# Tuning a minibinder against a response regulator, mutation by mutation

The target is a DNA-binding response regulator from an Elusimicrobiota bacterium, possibly just one domain of it.

Target sequence: MSYRILAIRSDPALERLLSACAQTGGYELRVVPTASQGLEELLHRRPDLVVVELRLPDLDGLAWLQIIRQTKEGRGLPVIVASRRSSEEGMIQAFDLAADDYIAFGGCDEGEVSARIRAVLRRRYDVEELRSDVMERGPVALDPGRHVCRVRGKSVELRPREFELLEILMRKAGRVLNRAYLLEGAWGMSRTADTRAVDVTVSRLRRALGRRAGLRIETVARFGYRFRT

Starting binder, 88 residues: HSPRKFYKQLIKAFLRMIKRQKKHVKLTRRQARAYRALRQAVEEDDARGDDDDDEDPEIVAARRRAFLAAFDVFARSYRRAKEKRARQ

A model of the two together, with the target as the first chain:
Amino acid sequence: MSYRILAIRSDPALERLLSACAQTGGYELRVVPTASQGLEELLHRRPDLVVVELRLPDLDGLAWLQIIRQTKEGRGLPVIVASRRSSEEGMIQAFDLAADDYIAFGGCDEGEVSARIRAVLRRRYDVEELRSDVMERGPVALDPGRHVCRVRGKSVELRPREFELLEILMRKAGRVLNRAYLLEGAWGMSRTADTRAVDVTVSRLRRALGRRAGLRIETVARFGYRFRT
Amino acid sequence: HSPRKFYKQLIKAFLRMIKRQKKHVKLTRRQARAYRALRQAVEEDDARGDDDDDEDPEIVAARRRAFLAAFDVFARSYRRAKEKRARQ
Repeated sequence: MSYRILAIRSDPALERLLSACAQTGGYELRVVPTASQGLEELLHRRPDLVVVELRLPDLDGLAWLQIIRQTKEGRGLPVIVASRRSSEEGMIQAFDLAADDYIAFGGCDEGEVSARIRAVLRRRYDVEELRSDVMERGPVALDPGRHVCRVRGKSVELRPREFELLEILMRKAGRVLNRAYLLEGAWGMSRTADTRAVDVTVSRLRRALGRRAGLRIETVARFGYRFRT
Repeated sequence: HSPRKFYKQLIKAFLRMIKRQKKHVKLTRRQARAYRALRQAVEEDDARGDDDDDEDPEIVAARRRAFLAAFDVFARSYRRAKEKRARQ
């Protein structure tokens, strides 16, 4: 049960470093010399991590990364961009494309590269509960992606504005949110709209959640509303 | 989830990248042929619809190989063009 690493590299020095890291960390290492072969490996057998060199013989590593990030499967794939020498521009572009790290390997030893690989793998694969979009606060569970609200496991139908208001309150649970903030967040307007819309929607939301769950939404006189933790 | 959807997304992303490059650099005959072949493959796959996910594994593999071959032709030619510009 070892992690699988795909290295797309042109520079033999990078291959030697990664081979040493794989031996020390017990990783399964697959090395290919071109961006084209990197795509082939991705389509054949998905790795747990890709290390892609910035300069490759066929296509730049950033172009390779840009292509895969446009796919659903590629968005979740951990990628380290590697370059012999540091480049501020290259580093910024790598992170703009959601690279997990950038390594200037010409100045690194095995220990440093091993530590960076270990950190990326740990962050991606050891933090499973943080991947959920579902928010749970006391008896209330909210799934914004599916537009589903449950109270003690039972589905509750909310109107669009009620759902959006509850989402904002639950994301900021424990904080007092004023009416203007809530109006802008749920209605998208920061002026001219009557803040009484917030009060009416909170009243409807409390009723929809039921007696016990509705009490989680507290009125803080003169200041606004809070979802009690 | 579907291998067919995954490689199709890759082909479309690659075609968008080539389209942007065409504004700055002329395609060679080989690149133009590869580009047209990839476009045609996507159009033929779209005409078949999305509800045919139980397609023969050998047909899926052949389309993947064709995509990778066309990608490789384009990528090698792209690298040579960059090397020429760097010498100037």

The site on the target combines a helical stretch from A35 to L43, another from A63 to E73, and the loop around D58, L59 and D60. Leucines and isoleucines make much of it hydrophobic, with polar and acidic groups alongside. The binder meets it with helices 1 and 3.

Every structure and outcome here is computed, with effects judged by comparing predicted interfaces, and nothing is measured. Each variant is compared with the baseline, the best design up to that point.

## A75L

Is the binder weaker or stronger with A75L? Much weaker, by prediction. In helix 3, the binder's A75 rests against target D58. With leucine there, the binder cannot be placed reliably, so there are no new contacts to read. A bulky hydrophobic group may be a poor fit beside this acidic loop. The starting design remains the baseline.

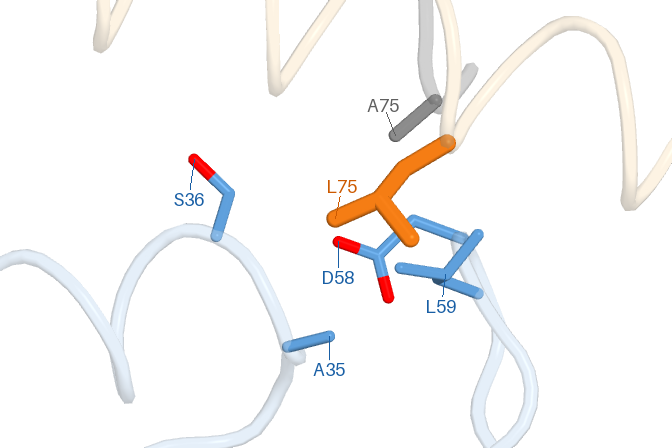
A75L, overlaid on the earlier pose near target A35, S36, D58 and L59, with the old side chain gray, the new one orange and target residues blue. These views use one predicted model apiece and draw its polar contacts as dashes; a bond that most other predictions lack is treated as absent in the text.

## R64F + D72Q + R79F

Is this helix 3 trio neutral for binding? Yes, it is predicted to be, and the baseline stands. F64 extends the arginine's contact with target L43 to L39 and E40. Q72 replaces an acid close to target D58 and hydrogen-bonds to S36. F79 gives up a hydrogen bond to the backbone of target P57 and leans on L59. Meanwhile, binder L10 loses target L43 and I68, so gains and losses may cancel.

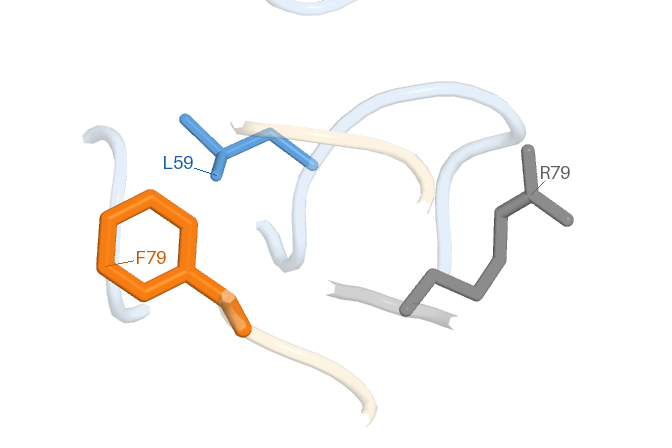
R79F beside target L59, with the old binder overlaid on the new pose.

## K12R

Is K12R worth synthesizing for tighter binding? Probably not, as predicted binding is unchanged. Neither lysine nor arginine at this helix 1 position keeps in contact with the target, and both are positive. The baseline keeps K12.

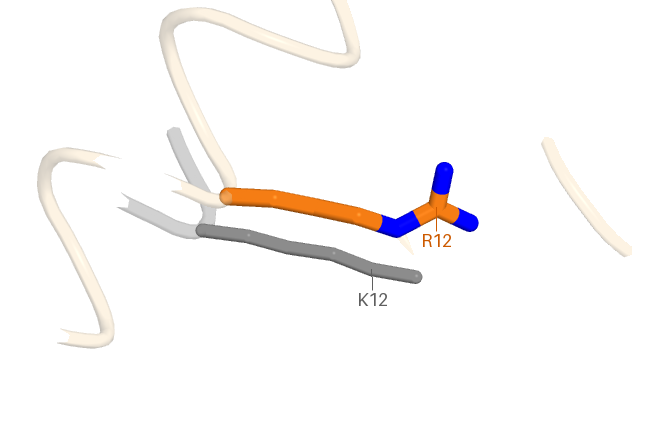
K12R, with no target residue near enough to draw.

## S2E + L10A + L68I

Do these mutations weaken or strengthen binding? Neither, in the model. Near the binder's N-terminus, E2 makes a backbone hydrogen bond to target E73, which serine only brushed. In helix 1, L10 lay against target L43, I68 and T71, whereas alanine just grazes L39, I67 and T71. In helix 3, isoleucine at 68 largely lets go of target L39, E40 and L43. New contacts from binder F6, M17 and A75 may compensate. Nothing is carried forward.

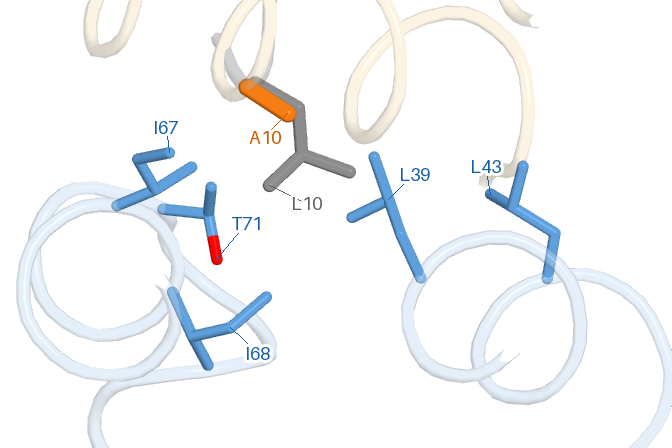
L10A among target L39, L43, I67, I68 and T71.

## F14L

Is F14L a neutral change? No, it is predicted to be highly beneficial. Both side chains reach from helix 1 to target I67, so the visible differences lie elsewhere. Binder Y7 gains a hydrogen bond to target E40, Q9 gains one to E73, and M17 reaches Q66, while L10 loses L43, I68 and T71. Leucine keeps the hydrophobic contact with less bulk, which may let the helix settle better. This becomes the baseline.

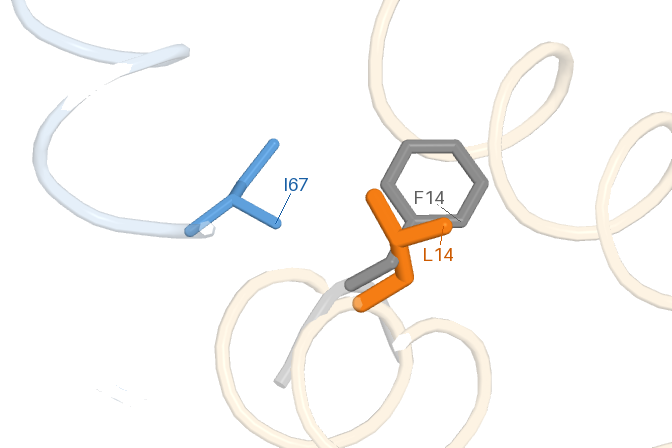
F14L next to target I67.

## F67M

Would F67M be worth making for a tighter binder? Probably not, since computed binding stays about level. In helix 3, flexible methionine preserves the ring's contacts with target L39 and E40 and adds L43, but binder Y7 loses its hydrogen bond to E40. Either hydrophobic side chain seems to serve, and the baseline keeps F67.

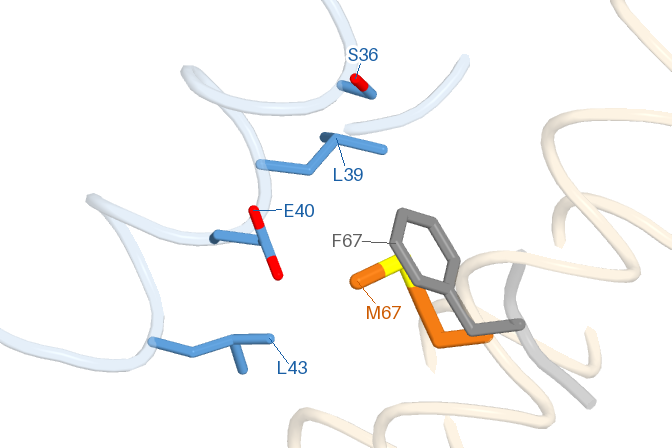
F67M near target S36, L39, E40 and L43.

## R16L + R20E + A75L

Weaker or stronger with these three? The prediction is weaker, so they are dropped. Leucine at binder position 16 cannot make arginine's hydrogen bond to target Q70, and E20 loses R20's light touch on Q66 and Q70. L75 presses on target D58 and L59 more than alanine does, while binder F71 loses A35 and D58, and F74 loses A63. Crowding at 75 would fit the earlier A75L result, though the lost hydrogen bond may also matter.

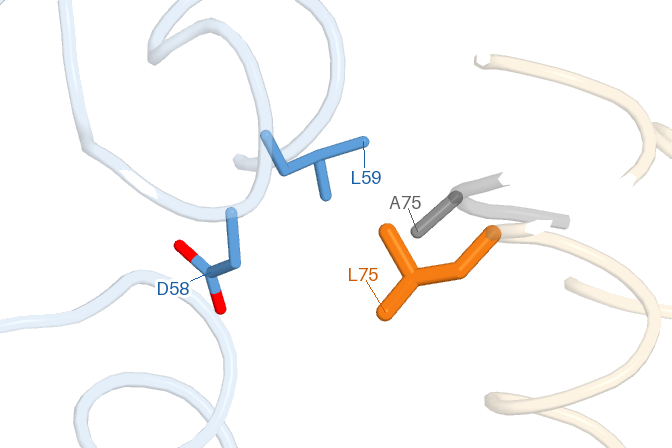
A75L beside target D58 and L59.

## M17Y + F67Y + F74L

Is this combination neutral? No, it is modelled as detrimental. Binder Y17 adds target A63 to methionine's contacts with Q66 and I67, and Y67 adds hydrogen bonds to target S36. In helix 3, however, F74 spanned target L59, A63 and I67, and leucine reaches only L59. Uncovering that hydrophobic patch is a plausible cost, although no mutation is tested alone. The baseline holds.

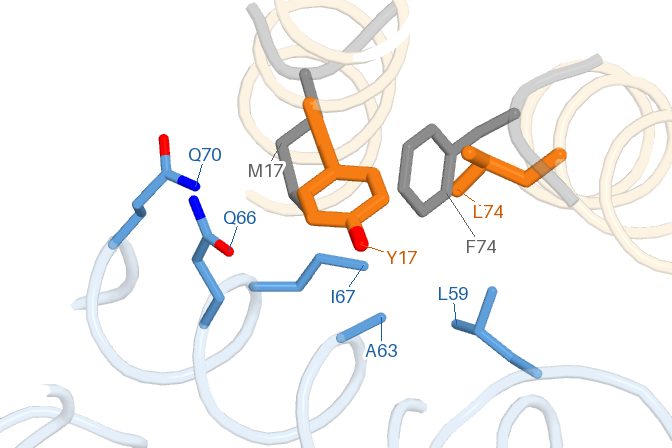
M17Y and F74L with target L59, A63, Q66, I67 and Q70.

## M17E + Q31E

Is this pair worth synthesizing? Yes, likely, because predicted binding improves. Binder E17 keeps methionine's contacts with target Q66 and I67 and adds hydrogen bonds to Q66 and Q70, whose amides are natural donors for a carboxylate. Binder F6 also gains target I68. Position 31, in helix 2, has no lasting contact before or after. That makes E17 the likelier contributor, but the two are not separated, and both join the baseline.

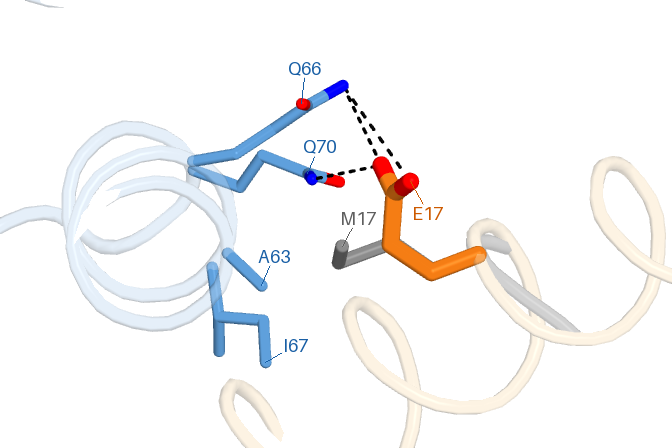
M17E facing target A63, Q66, I67 and Q70.

## R76A

Does R76A make the binder weaker or stronger? Neither, as computed. This helix 3 position does not engage the target as arginine or as alanine, which is probably why the charge is dispensable. The baseline is unchanged.

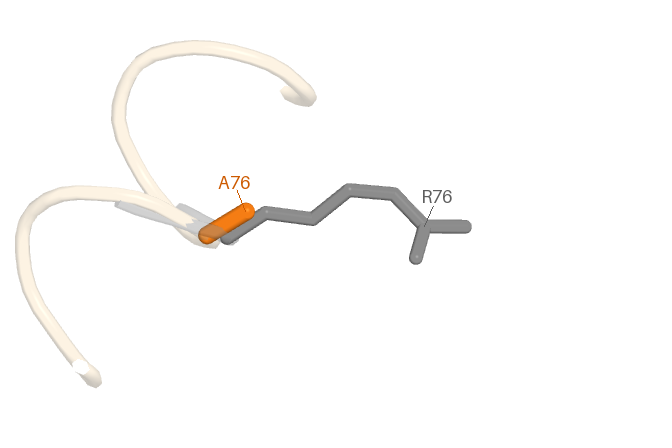
R76A, with no target residue within drawing range.

## Y7V + F71W

Is Y7V + F71W neutral for binding? No, the predicted loss is large. Binder Y7 hydrogen-bonds to target E40 and rests on L43, and valine keeps only L43. In helix 3, F71 nestles among target A35, S36, L39, D58 and L59. The larger tryptophan retains most of these but loses D58, and binder Q9 loses its hydrogen bond to target E73. Either mutation could be responsible, and neither is kept.

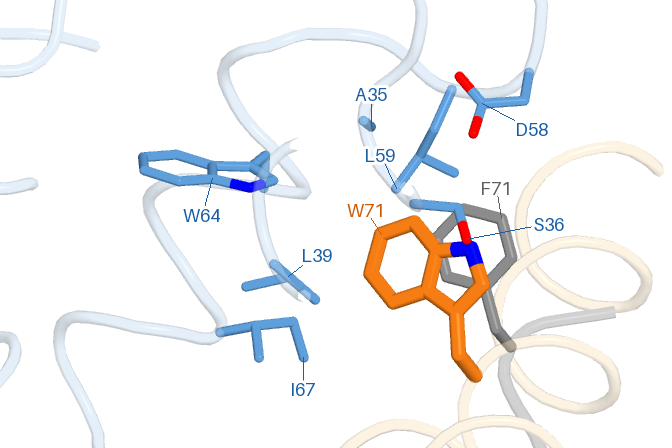
F71W among target A35, S36, L39, D58, L59, W64 and I67.

## F6Y + A34I + F74Y

Is this variant worth making for tighter binding? Likely yes, as it is predicted to bind better. In helix 1, Y6 stays against target L42, L43, T71 and E73, loses I68, and gains a hydrogen bond to the backbone of L39. Binder Y74 covers target L59, A63 and I67 just as phenylalanine did, and position 34 in helix 2 remains off the interface. The new hydrogen bond is conspicuous, but this variant cannot assign credit. All three enter the baseline.

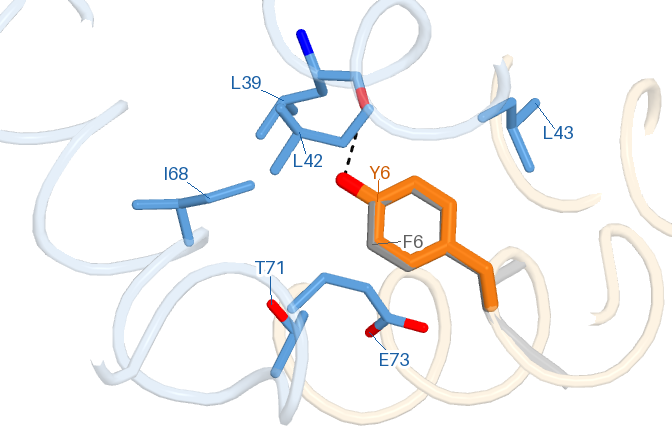
F6Y with target L39, L42, L43, I68, T71 and E73.

## A13G + R64D

Weaker or stronger with this pair? Far weaker, the model predicts. In the baseline, binder R64 forms a salt bridge with target E40. Aspartate puts a negative charge there instead, though it does hydrogen-bond to target H44. Glycine at binder position 13 loosens alanine's contact with target Q70 and tends to destabilize helices. Binder Y6 also loses its hydrogen bond to target L39. Repulsion and a floppier helix could both contribute, and the baseline stays.

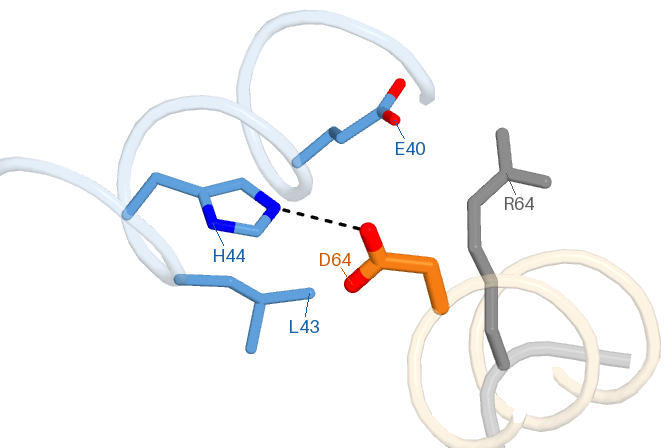
R64D near target E40, L43 and H44.

## R79M

Is R79M a neutral change? Yes, by prediction. Binder R79 now only skims target P57 and D58, and methionine settles against L59 instead. As with phenylalanine earlier, a hydrophobic contact from this position brings no evident gain, so R79 stays.

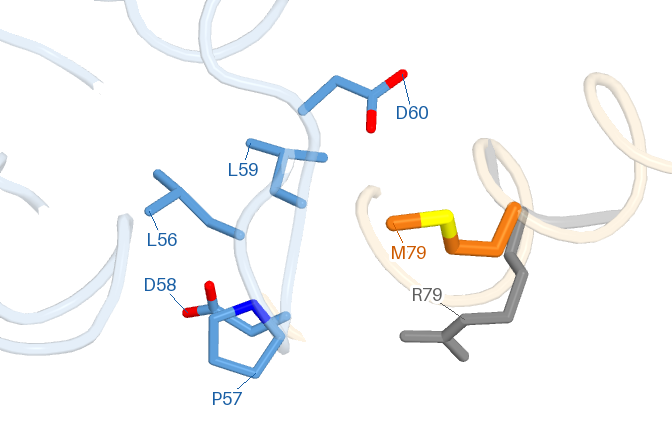
R79M along the target loop from L56 to D60.

## Y7V + F71I

Should this pair be synthesized for tighter binding? No, it is expected to bind much worse and is set aside. Binder V7 again lacks the hydrogen bond to target E40. The shorter, branched I71 holds target S36 and L39 but loses A35, D58 and L59, and binder Y6 loses its grip on target L39 and L43. Because Y7V also accompanied F71W, the effects of positions 7 and 71 remain entangled.

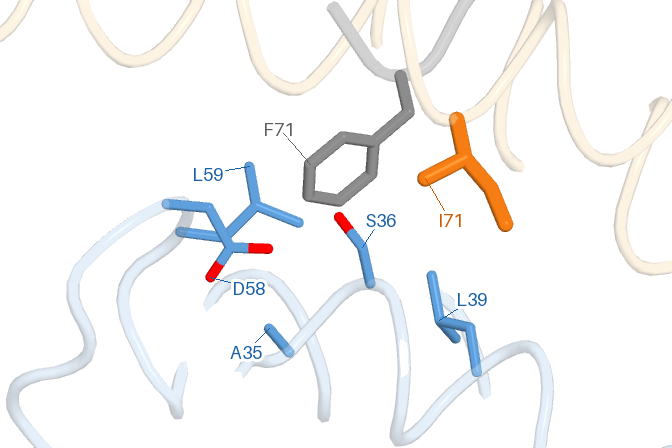
F71I with target A35, S36, L39, D58 and L59.

## Y78R

Is binding weaker or stronger with Y78R? Neither, in the prediction. In helix 3, Y78 lies against target L59, D60 and A63 and hydrogen-bonds to D60. Arginine keeps A63 and forms a salt bridge with D60, but leaves L59. Binder K82 loses some contact with D60, along with its proximity to the like-charged target R55. This looks like an even exchange, and the baseline keeps Y78.

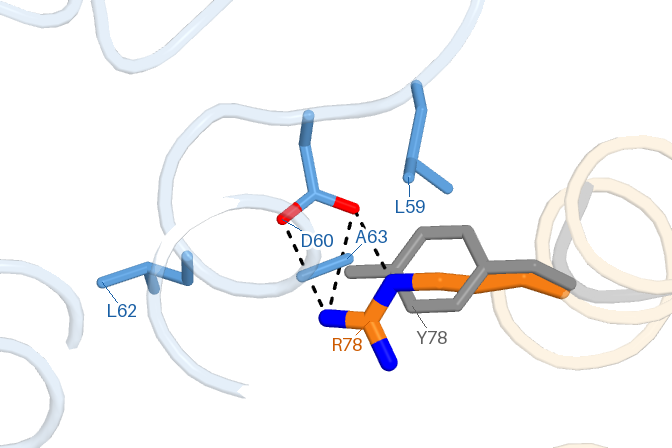
Y78R beside target L59, D60, L62 and A63.

## Y6M + L10W + F71L

Are these mutations neutral together? No, they are predicted to be very detrimental and are not kept. Binder M6 retains target L42 and L43 but loses T71, E73 and the hydrogen bond to L39. W10 spreads from target L39 onto E40, L42 and L43, while L71 touches only S36. Tryptophan's broader contact apparently cannot make up for losing the rings at 6 and 71, or it may itself crowd the interface.

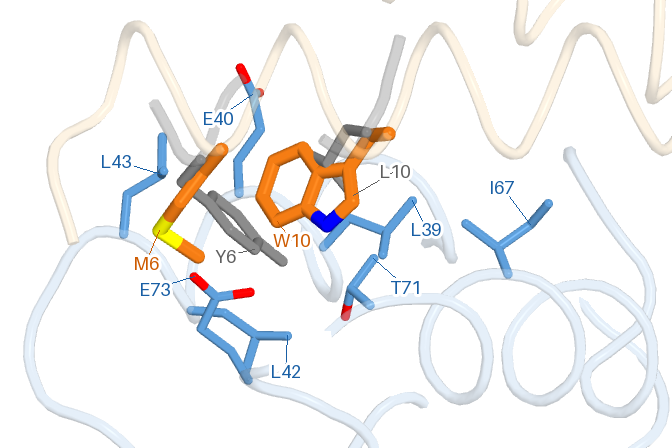
Y6M and L10W with target L39, E40, L42, L43, I67, T71 and E73.

## Y6F

Is Y6F worth making for a tighter binder? Probably not, as modelled binding hardly moves. Phenylalanine loses the hydrogen bond to target L39, regains I68, and keeps L42, L43, T71 and E73. The hydroxyl therefore seems optional. The earlier gain from F6Y + A34I + F74Y may owe more to the other mutations, though their contacts don't explain it. Y6 stays.

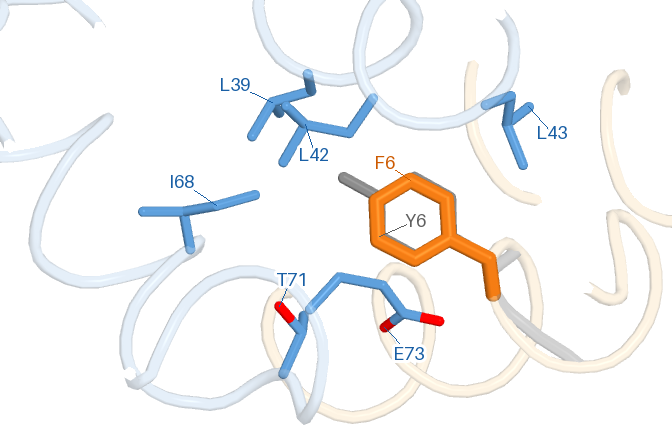
Y6F among target L39, L42, L43, I68, T71 and E73.

## The final design

The best design overall carries F6Y + F14L + M17E + Q31E + A34I + F74Y. It is predicted to bind far better than the starting binder, with a confidently modelled interface.

Final sequence: HSPRKYYKQLIKALLREIKRQKKHVKLTRREARIYRALRQAVEEDDARGDDDDDEDPEIVAARRRAFLAAFDVYARSYRRAKEKRARQ

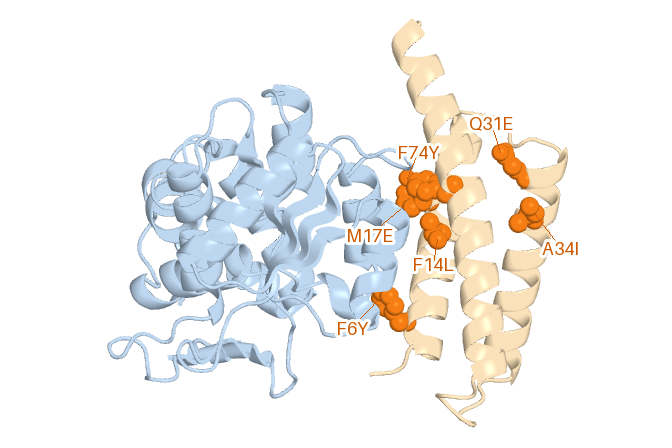
The final complex, with the target pale blue, the binder pale orange and side chains that differ from the start as orange spheres.

## What this target wants from a binder

In helix 1, the predictions favor leucine over phenylalanine at 14, against target I67, the clearest gain from a single mutation. They accept either tyrosine or phenylalanine at 6, over target L42, L43 and T71. They also favor polar partners along the target's rim: Y7 for E40, Q9 for E73, and R16 and E17 for Q70, although none of these is tested alone.

In helix 3, they favor phenylalanine at 71, bridging target L39 and the D58–L59 loop, and an aromatic ring at 74 over target L59, A63 and I67. Every replacement at 71 fares much worse, but always alongside other mutations. Position 67 takes phenylalanine or methionine, and 78 takes tyrosine or arginine as a partner for target D60. Binder positions 12, 76 and 79 tolerate the changes tried.

The clearest thing to avoid is leucine at 75, where the predictions prefer a small alanine. Evidence from combined mutations also argues against an acid at 64 facing target E40, glycine at 13 and valine at 7. Extra contacts alone are no guarantee of better predicted binding, so each mutation is best judged by what happens to its neighbors as well.